# An Antibody Fv Against a MaoC/PaaZ Domain

The target is a MaoC/PaaZ C-terminal domain-containing protein from an unclassified Streptomyces. The site consists mainly of β-strands and neighbouring loops, where small polar and aliphatic side chains mix with histidines and a few charges.

Target sequence: MRYWDDFVTGQHHALGTIELTEAEIVRFAEQFDPQPYHLSGGGRDSLFGGLVASGWHTASAFMRRYVEVVLADSAAEGSPGVDQLRWLRPVRPGERFTASITVTGSSLSLTRPGCGTVHNHCALVRDDGTETMTMTLHAMFRKRPAA

Starting Fv: VH: EVQLVQSGPELKKPGASVKVSCKASGYTVTLGIINWVRQAPGQGLEWMGWINYEDSEPTYADDFKGRFVFSLDTSVSTAYLQISSLKAEDTAVYYCERLGVSNNWGQGTLVTVSS VL: DIQVTQSPSSLSASVGDRVTITCITSTDVRNLLNWYQQKPGKVPKLLISGASILAPGVPSRFSGSGSGTDFTLTISSLQPEDVATYYCLQGHSSVKTFGQGTKVEIK

Predicted complex (target, then binder):
Amino acid sequence: MRYWDDFVTGQHHALGTIELTEAEIVRFAEQFDPQPYHLSGGGRDSLFGGLVASGWHTASAFMRRYVEVVLADSAAEGSPGVDQLRWLRPVRPGERFTASITVTGSSLSLTRPGCGTVHNHCALVRDDGTETMTMTLHAMFRKRPAA
Amino acid sequence: EVQLVQSGPELKKPGASVKVSCKASGYTVTLGIINWVRQAPGQGLEWMGWINYEDSEPTYADDFKGRFVFSLDTSVSTAYLQISSLKAEDTAVYYCERLGVSNNWGQGTLVTVSS
Amino acid sequence: DIQVTQSPSSLSASVGDRVTITCITSTDVRNLLNWYQQKPGKVPKLLISGASILAPGVPSRFSGSGSGTDFTLTISSLQPEDVATYYCLQGHSSVKTFGQGTKVEIK
Repeated sequence: MRYWDDFVTGQHHALGTIELTEAEIVRFAEQFDPQPYHLSGGGRDSLFGGLVASGWHTASAFMRRYVEVVLADSAAEGSPGVDQLRWLRPVRPGERFTASITVTGSSLSLTRPGCGTVHNHCALVRDDGTETMTMTLHAMFRKRPAA
Repeated sequence: EVQLVQSGPELKKPGASVKVSCKASGYTVTLGIINWVRQAPGQGLEWMGWINYEDSEPTYADDFKGRFVFSLDTSVSTAYLQISSLKAEDTAVYYCERLGVSNNWGQGTLVTVSS
Repeated sequence: DIQVTQSPSSLSASVGDRVTITCITSTDVRNLLNWYQQKPGKVPKLLISGASILAPGVPSRFSGSGSGTDFTLTISSLQPEDVATYYCLQGHSSVKTFGQGTKVEIK
């Protein structure tokens, strides 16, 4: 189990790969971001030239990888938010992406005793090496209990 | 894609100083951590340390505390490695590396220390 | 500092052979172990991160396994282009550590 103390600045956590199908893209968009270029048959007349995933969908898919690889076996206590979320390139059906975080800092909470925050540089990278989404994600964890 | 472009090769005499630059190019909001790695001729990779773009704070491996100094100029997205009081054993290729899944290594900078 | 012991230091194998390289760390590094390939005269290239996750563009004949202190890189069928030196790196602590490297050659 990971506690706040186990996250050290400079650590790089590989989160694995993401691939979104056309059906997944359309389903997400129907619920949350129903722009024509995120829906079946849409986007041909847009600057995208076809179907692309919602940026919120790509951030959500990234978060799933973070939960599965890091948070599920941790003393996680939520997040105060993200900074500098950027959608740098379109994400299309069938493209493969690799997700990662790099720990860039940490701090103890002044308002929640026994907790701290970890600052993560997050990246989603297409197989050709292009960064497609970046953000700084702040995650809170309990400190390791005293013996 | 973020690319790391390093300064050109250096030929120096013992006792001199050298400053290697590593410029990040391409679009990025945060650069994160820049690692420095040394490889002497015919030898393995040696991790030297890193510098954090968020606070400009360096961390050094024990063998590199002293004559080796990491610094940043965030206004031009450039990291620096300075080596003072150069010795013959400092002859090596020096790499900067932005750790991530995109395999962002600089092309390397050969520093040759010879009398 | 965490010590990293890589073995063997060199090996020679035939095309098509299964090749196994190991790294052992002095303390538990969880899954925070990377593998790098350096072909002669080239810059290092990331092969595997998080002990087992292939980097973009890496052929599927490469695989990684292990956690904690014992880690393995496997090449299921050695190819001529796999002639290189391979390094592991532990990234668990703030001071990272490379293994000594394994030089892989074709017989």

All structures and binding outcomes here are computed predictions, and none comes from an assay.

Binder residues carry H: for the heavy chain or L: for the light, numbered sequentially along each chain. Target residues have no prefix. Each round makes one or more swaps in the parent sequence, the best design so far.

## The surface around H12

Round 1 makes H:L99H, and the predicted outcome is a large loss of binding. In the parent sequence, this CDR-H3 leucine rests against H12. With histidine, the Fv has no reliable placement on the target, so new contacts cannot be read. A polar ring may be a poor substitute for aliphatic packing here, and the leucine stays.

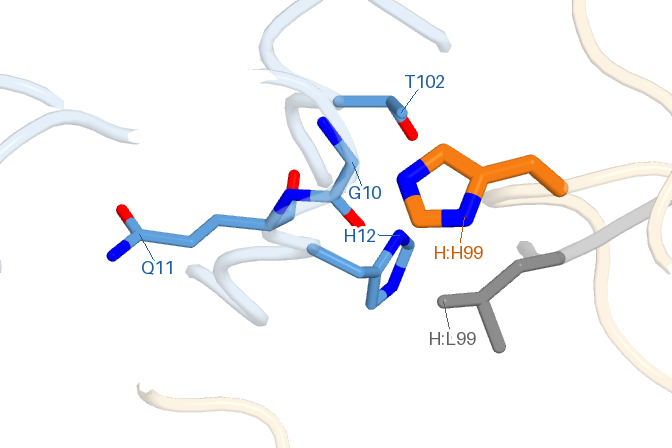
H:L99H overlaid on the parent pose near G10, Q11, H12 and T102, with the old side chain gray, the new one orange and target residues blue. Each close-up shows one of several predicted models, with close polar atoms joined by dashes; the discussion ignores those that don't recur across predictions.

Round 2 combines H:G100H, L:L32T and L:G91L, and scoring places its predicted binding below the parent sequence. Both glycines only graze the target, whereas H:H100 meets V125 and hydrogen-bonds to E131, and L:L91 lies against H12 with a backbone hydrogen bond. However, L:T32 gives up the leucine's packing on Q11 and H13. That loss may outweigh the additions, though the effects cannot be separated. The set is dropped.

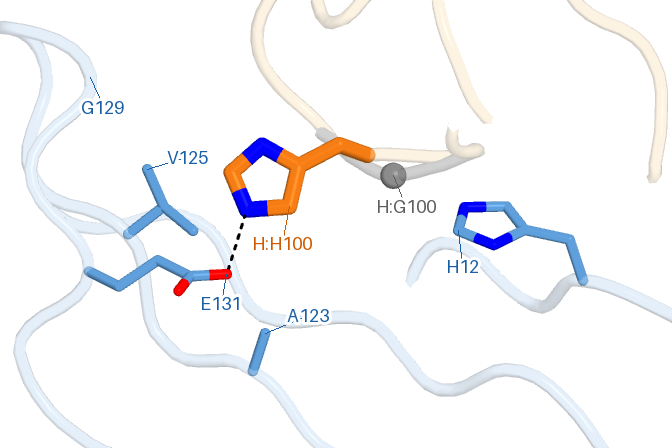
H:G100H with target residues H12, A123, V125, G129 and E131.

Round 3, with H:G32I, L:L32P and L:S94T, gives what is expected to be a far poorer binder. H:I32 reaches T102 and H121, where glycine only brushes T104, but the hydrogen bond from H:T30 to H121 disappears. L:P32 shifts packing from Q11 and H13 to H12 and H13, while L:T94 remains peripheral. Crowding near H121 or a proline-constrained CDR-L1 could be responsible, and nothing is kept.

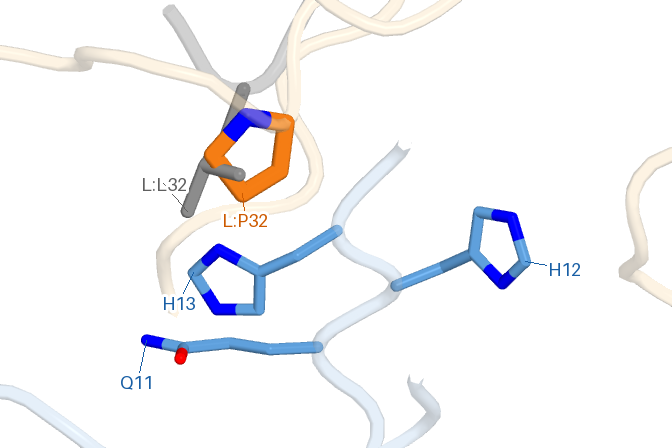
L:L32P beside target residues Q11, H12 and H13.

Round 4 introduces H:Y27M, H:N52F and H:G100E, and the computed outcome is a large loss of binding. In the parent sequence, H:Y27 hydrogen-bonds to R86 and leans on L88, H:N52 bonds to the T104 backbone, and H:G100 grazes H12. The variant yields no trustworthy pose and is discarded. Removing two hydrogen-bonding side chains is one plausible cause, and placing an acid near E131 is another.

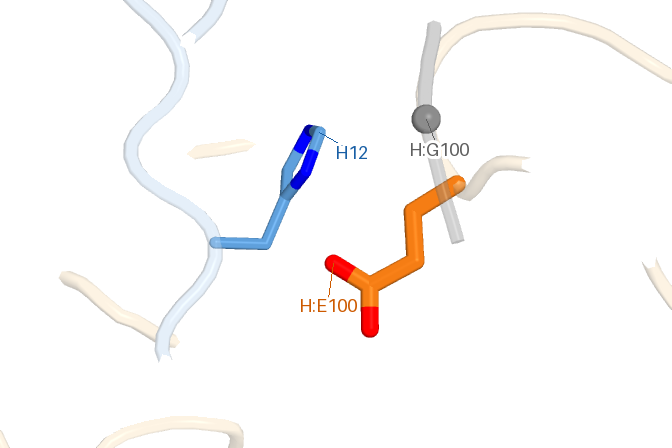
H:G100E with target residue H12.

Round 5 makes L:G50R alone, and scoring puts its modelled binding far below the parent sequence. This CDR-L2 glycine just reaches A14, and with arginine the binding geometry is uncertain. There may be no room for a long, charged side chain, so glycine remains.

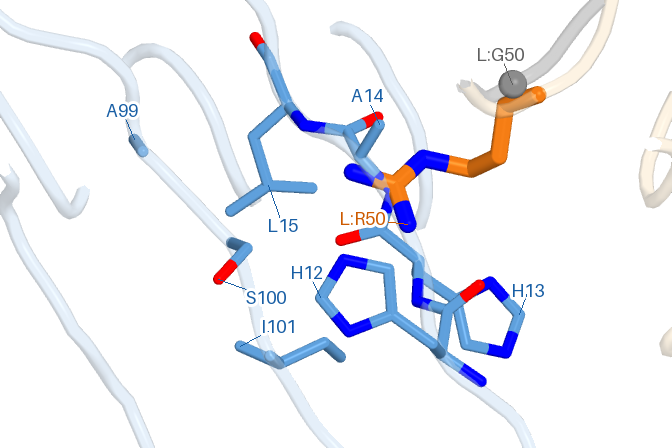
L:G50R overlaid on the parent pose, with target residues H12 to L15 and A99 to I101.

## The heavy-chain loops at H121 and V125

Round 6, with H:T28G, H:T30R and H:G32P, gives a predicted better binder. H:T30 hydrogen-bonds to H121, while the longer H:R30 lies against that histidine and bonds to T136. H:P32 also packs against H121, replacing glycine's faint contact with T104. H:G28 brushes L88, where threonine has no steady contact, and H:L99 gains packing on T102.

Arginine offers both an aliphatic stem and a far-reaching polar tip, and proline may steady the loop, but no single swap can take the credit. All three enter the parent sequence.

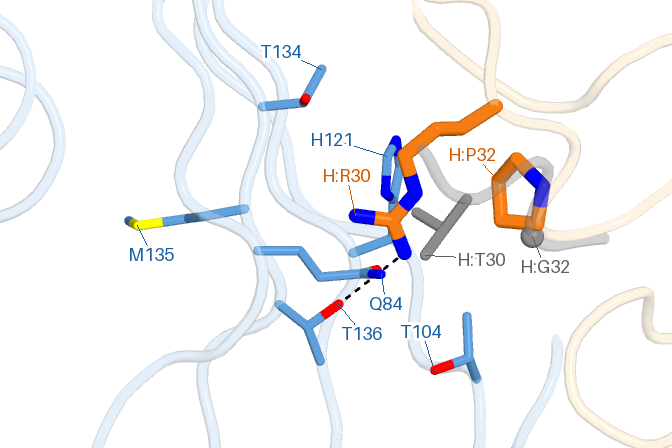
H:T30R and H:G32P with target residues including Q84, T104, H121 and T136.

Round 7 makes H:R30W, H:V101G and L:S49T, and the predicted outcome is a large loss of binding. Tryptophan covers Q84 and H121 but lacks arginine's bond to T136. H:G101 abandons the valine's contacts with T98, S100 and V125, while L:T49 firms up a marginal contact with A14. Stripping a nonpolar side chain from the strand surface seems costly, although that swap is not tested alone. The parent sequence stands.

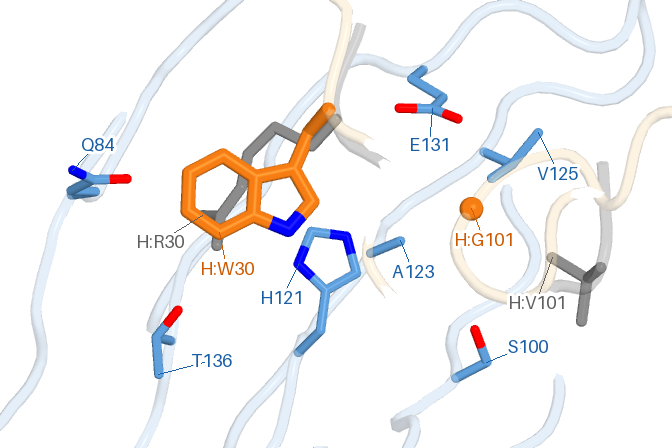
H:R30W and H:V101G with target residues including Q84, S100, H121, V125 and T136.

Round 8 isolates H:G100H, and scoring places it level with the parent sequence in predicted binding. Where glycine skims H12, histidine packs against V125 and E131 and hydrogen-bonds to the latter. Contact with T102 passes from H:L99 to H:P32 and H:I33. The cost of rearranging or of burying polar groups may cancel the new contacts, and the swap is not adopted.

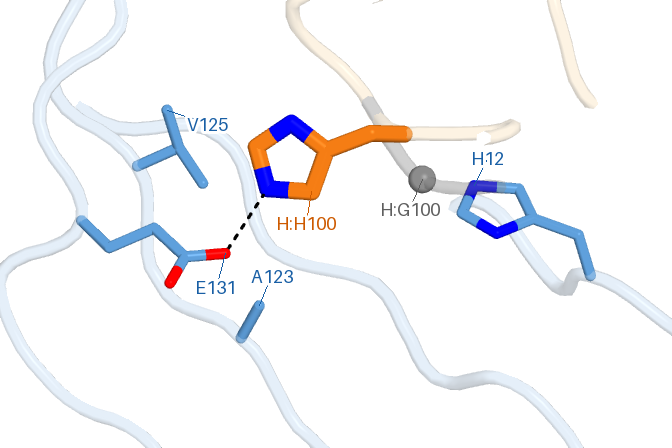
H:G100H with target residues H12, A123, V125 and E131.

## The flanks of the site

Round 9, with H:L99F, L:R30H and L:L32F, is expected to bind more poorly. H:F99 keeps H12 but loses the leucine's contacts with G10 and T102. L:H30 escapes arginine's closeness to the positive R2 and R144, yet forfeits packing on R2 and the salt bridge to D6. L:F32 adds H12 to the existing Q11 and H13 contacts, apparently too little to compensate. None is retained.

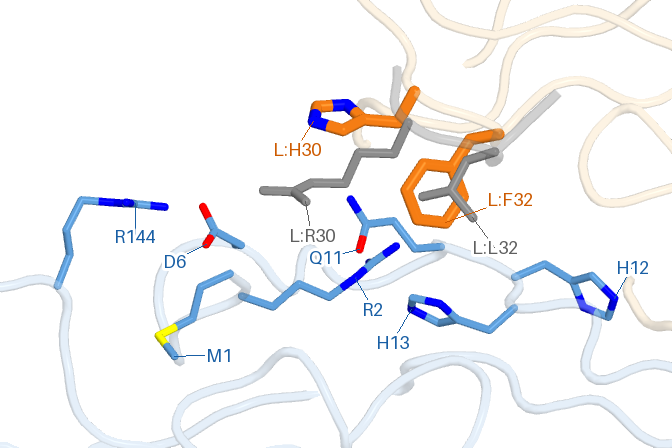
L:L32F and L:R30H with target residues including R2, D6, Q11, H12, H13 and R144.

Round 10 makes H:N52G, L:L54F and L:P56L, and the modelled outcome is a loss of binding. Glycine removes the asparagine's bond to the T104 backbone. H:E54 also leaves T104, and H:R30 loses its bond to T136. The light chain changes less, as L:F54 drops a faint contact with T98 and L:L56 meets D127 just as proline does. The contacts point toward the heavy-chain swap without proving it, and the set is dropped.

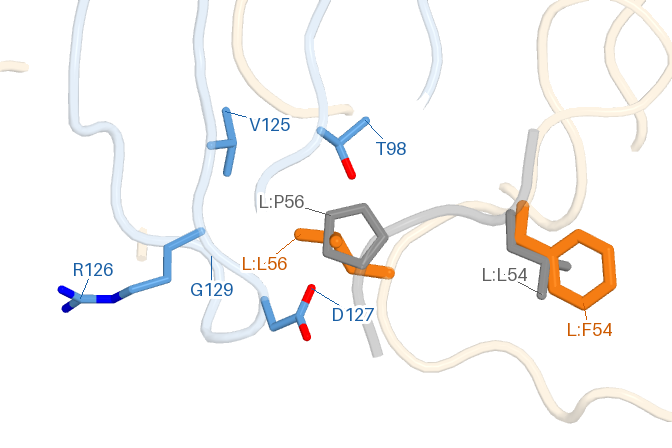
L:P56L and L:L54F with target residues T98, V125, R126, D127 and G129.

## From V125 across to T102

Round 11, with H:S102A alone, gives a predicted better binder. Serine and alanine both sit against V125, but after the swap L:P56 also reaches that valine, and L:G57 forms a backbone-to-backbone hydrogen bond with D127. Removing a hydroxyl beside a nonpolar side chain plausibly lets the light chain settle closer. The alanine joins the parent sequence.

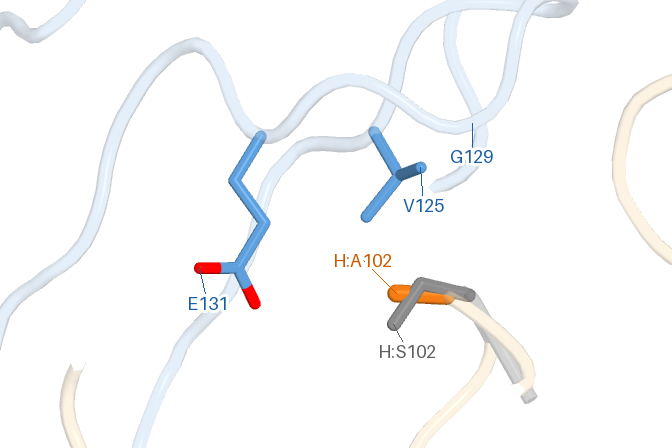
H:S102A with target residues V125, G129 and E131.

Round 12 makes H:G100H in this new background, and the computed outcome is a loss of binding. Histidine again trades a glancing contact with H12 for V125 and E131. Now, however, H:A102 loses V125, and L:P56 loses both T98 and V125. The ring appears to compete for a surface that is already well covered, which would explain why the same swap is neutral in round 8. Glycine stays.

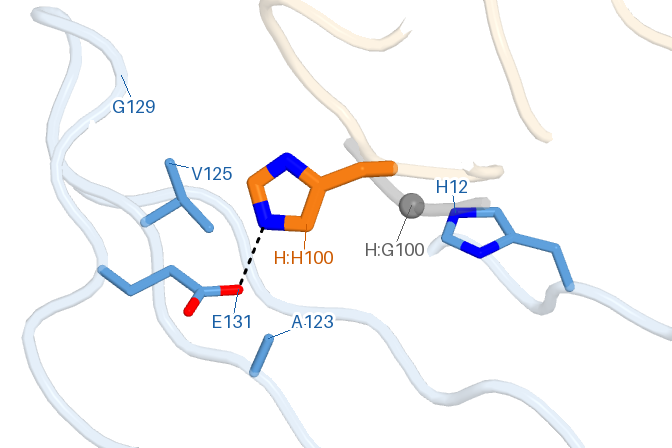
H:G100H among target residues H12, A123, V125, G129 and E131.

Round 13 combines H:A102T, L:P56N and L:S94F, and scoring places its predicted binding far below the parent sequence. H:T102 touches G129 as well as V125, and L:F94 turns a slight contact with V8 into packing. L:N56 bonds to the D127 backbone but lacks proline's hold on T98 and V125. The L:G57 bond to D127 disappears, as do the contacts of H:L99 with T102 and H:V101 with S100. The close fit around V125 is probably disturbed, and the swaps are discarded.

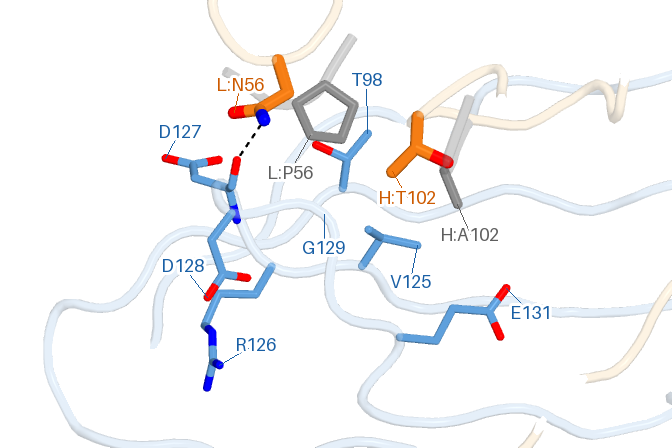
L:P56N and H:A102T with target residues T98, V125 to G129, and E131.

Round 14, with H:I33W, H:L99F and L:G91D, is expected to be a far poorer binder. In the parent sequence, H:L99 rests on H12 and T102, H:I33 skims G10 and T102, and L:G91 grazes Q11. No dependable pose emerges for the variant. Two larger rings and a new charge may overload this region, but there are no contacts to confirm it. The parent sequence is unchanged.

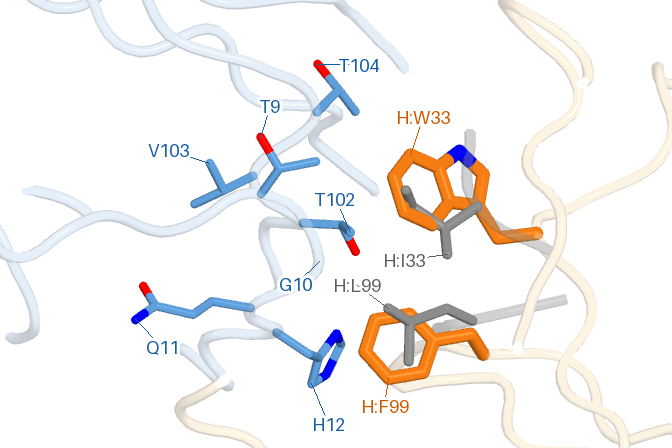
H:I33W and H:L99F with target residues T9 to H12 and T102 to T104.

## The interface as a whole

The best design comes from round 11 and carries H:T28G, H:T30R, H:G32P and H:S102A. It is predicted to bind far better than the starting Fv, with a confidently modelled interface.

Final Fv: VH: EVQLVQSGPELKKPGASVKVSCKASGYGVRLPIINWVRQAPGQGLEWMGWINYEDSEPTYADDFKGRFVFSLDTSVSTAYLQISSLKAEDTAVYYCERLGVANNWGQGTLVTVSS VL: DIQVTQSPSSLSASVGDRVTITCITSTDVRNLLNWYQQKPGKVPKLLISGASILAPGVPSRFSGSGSGTDFTLTISSLQPEDVATYYCLQGHSSVKTFGQGTKVEIK

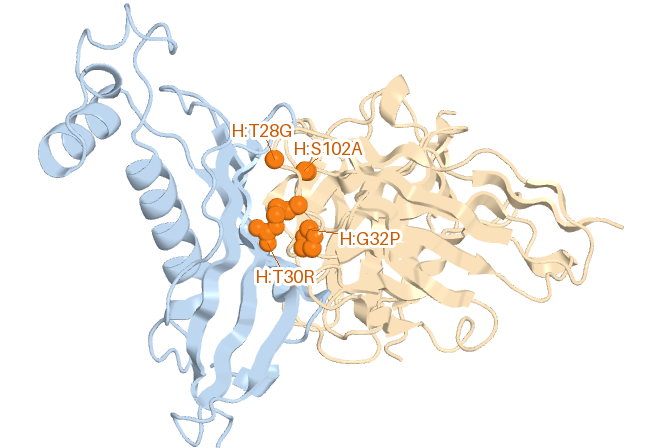
The final complex, with the target pale blue, the binder pale orange and side chains that differ from the start as orange spheres.

The predictions favor compact nonpolar side chains at the centre: H:L99 on H12 and T102, H:V101 across H12, T98, S100 and V125, and H:A102 with L:P56 around V125. At H121 they favor H:P32 together with H:R30, whose long side chain also bonds to Q84 and T136. The preferred design keeps L:L32 on Q11 and H13, salt bridges from H:R98 to E131 and L:R30 to D6, and hydrogen bonds from H:N52 and L:G57 to the backbones of T104 and D127.

Single swaps argue against histidine in place of H:L99, arginine in place of L:G50 and, once H:A102 is present, histidine in place of H:G100. Combined swaps suggest, less firmly, avoiding large central aromatics and the removal of established polar contacts. Overall, the predictions favor a close fit that preserves neighbouring contacts over extra bulk that displaces them.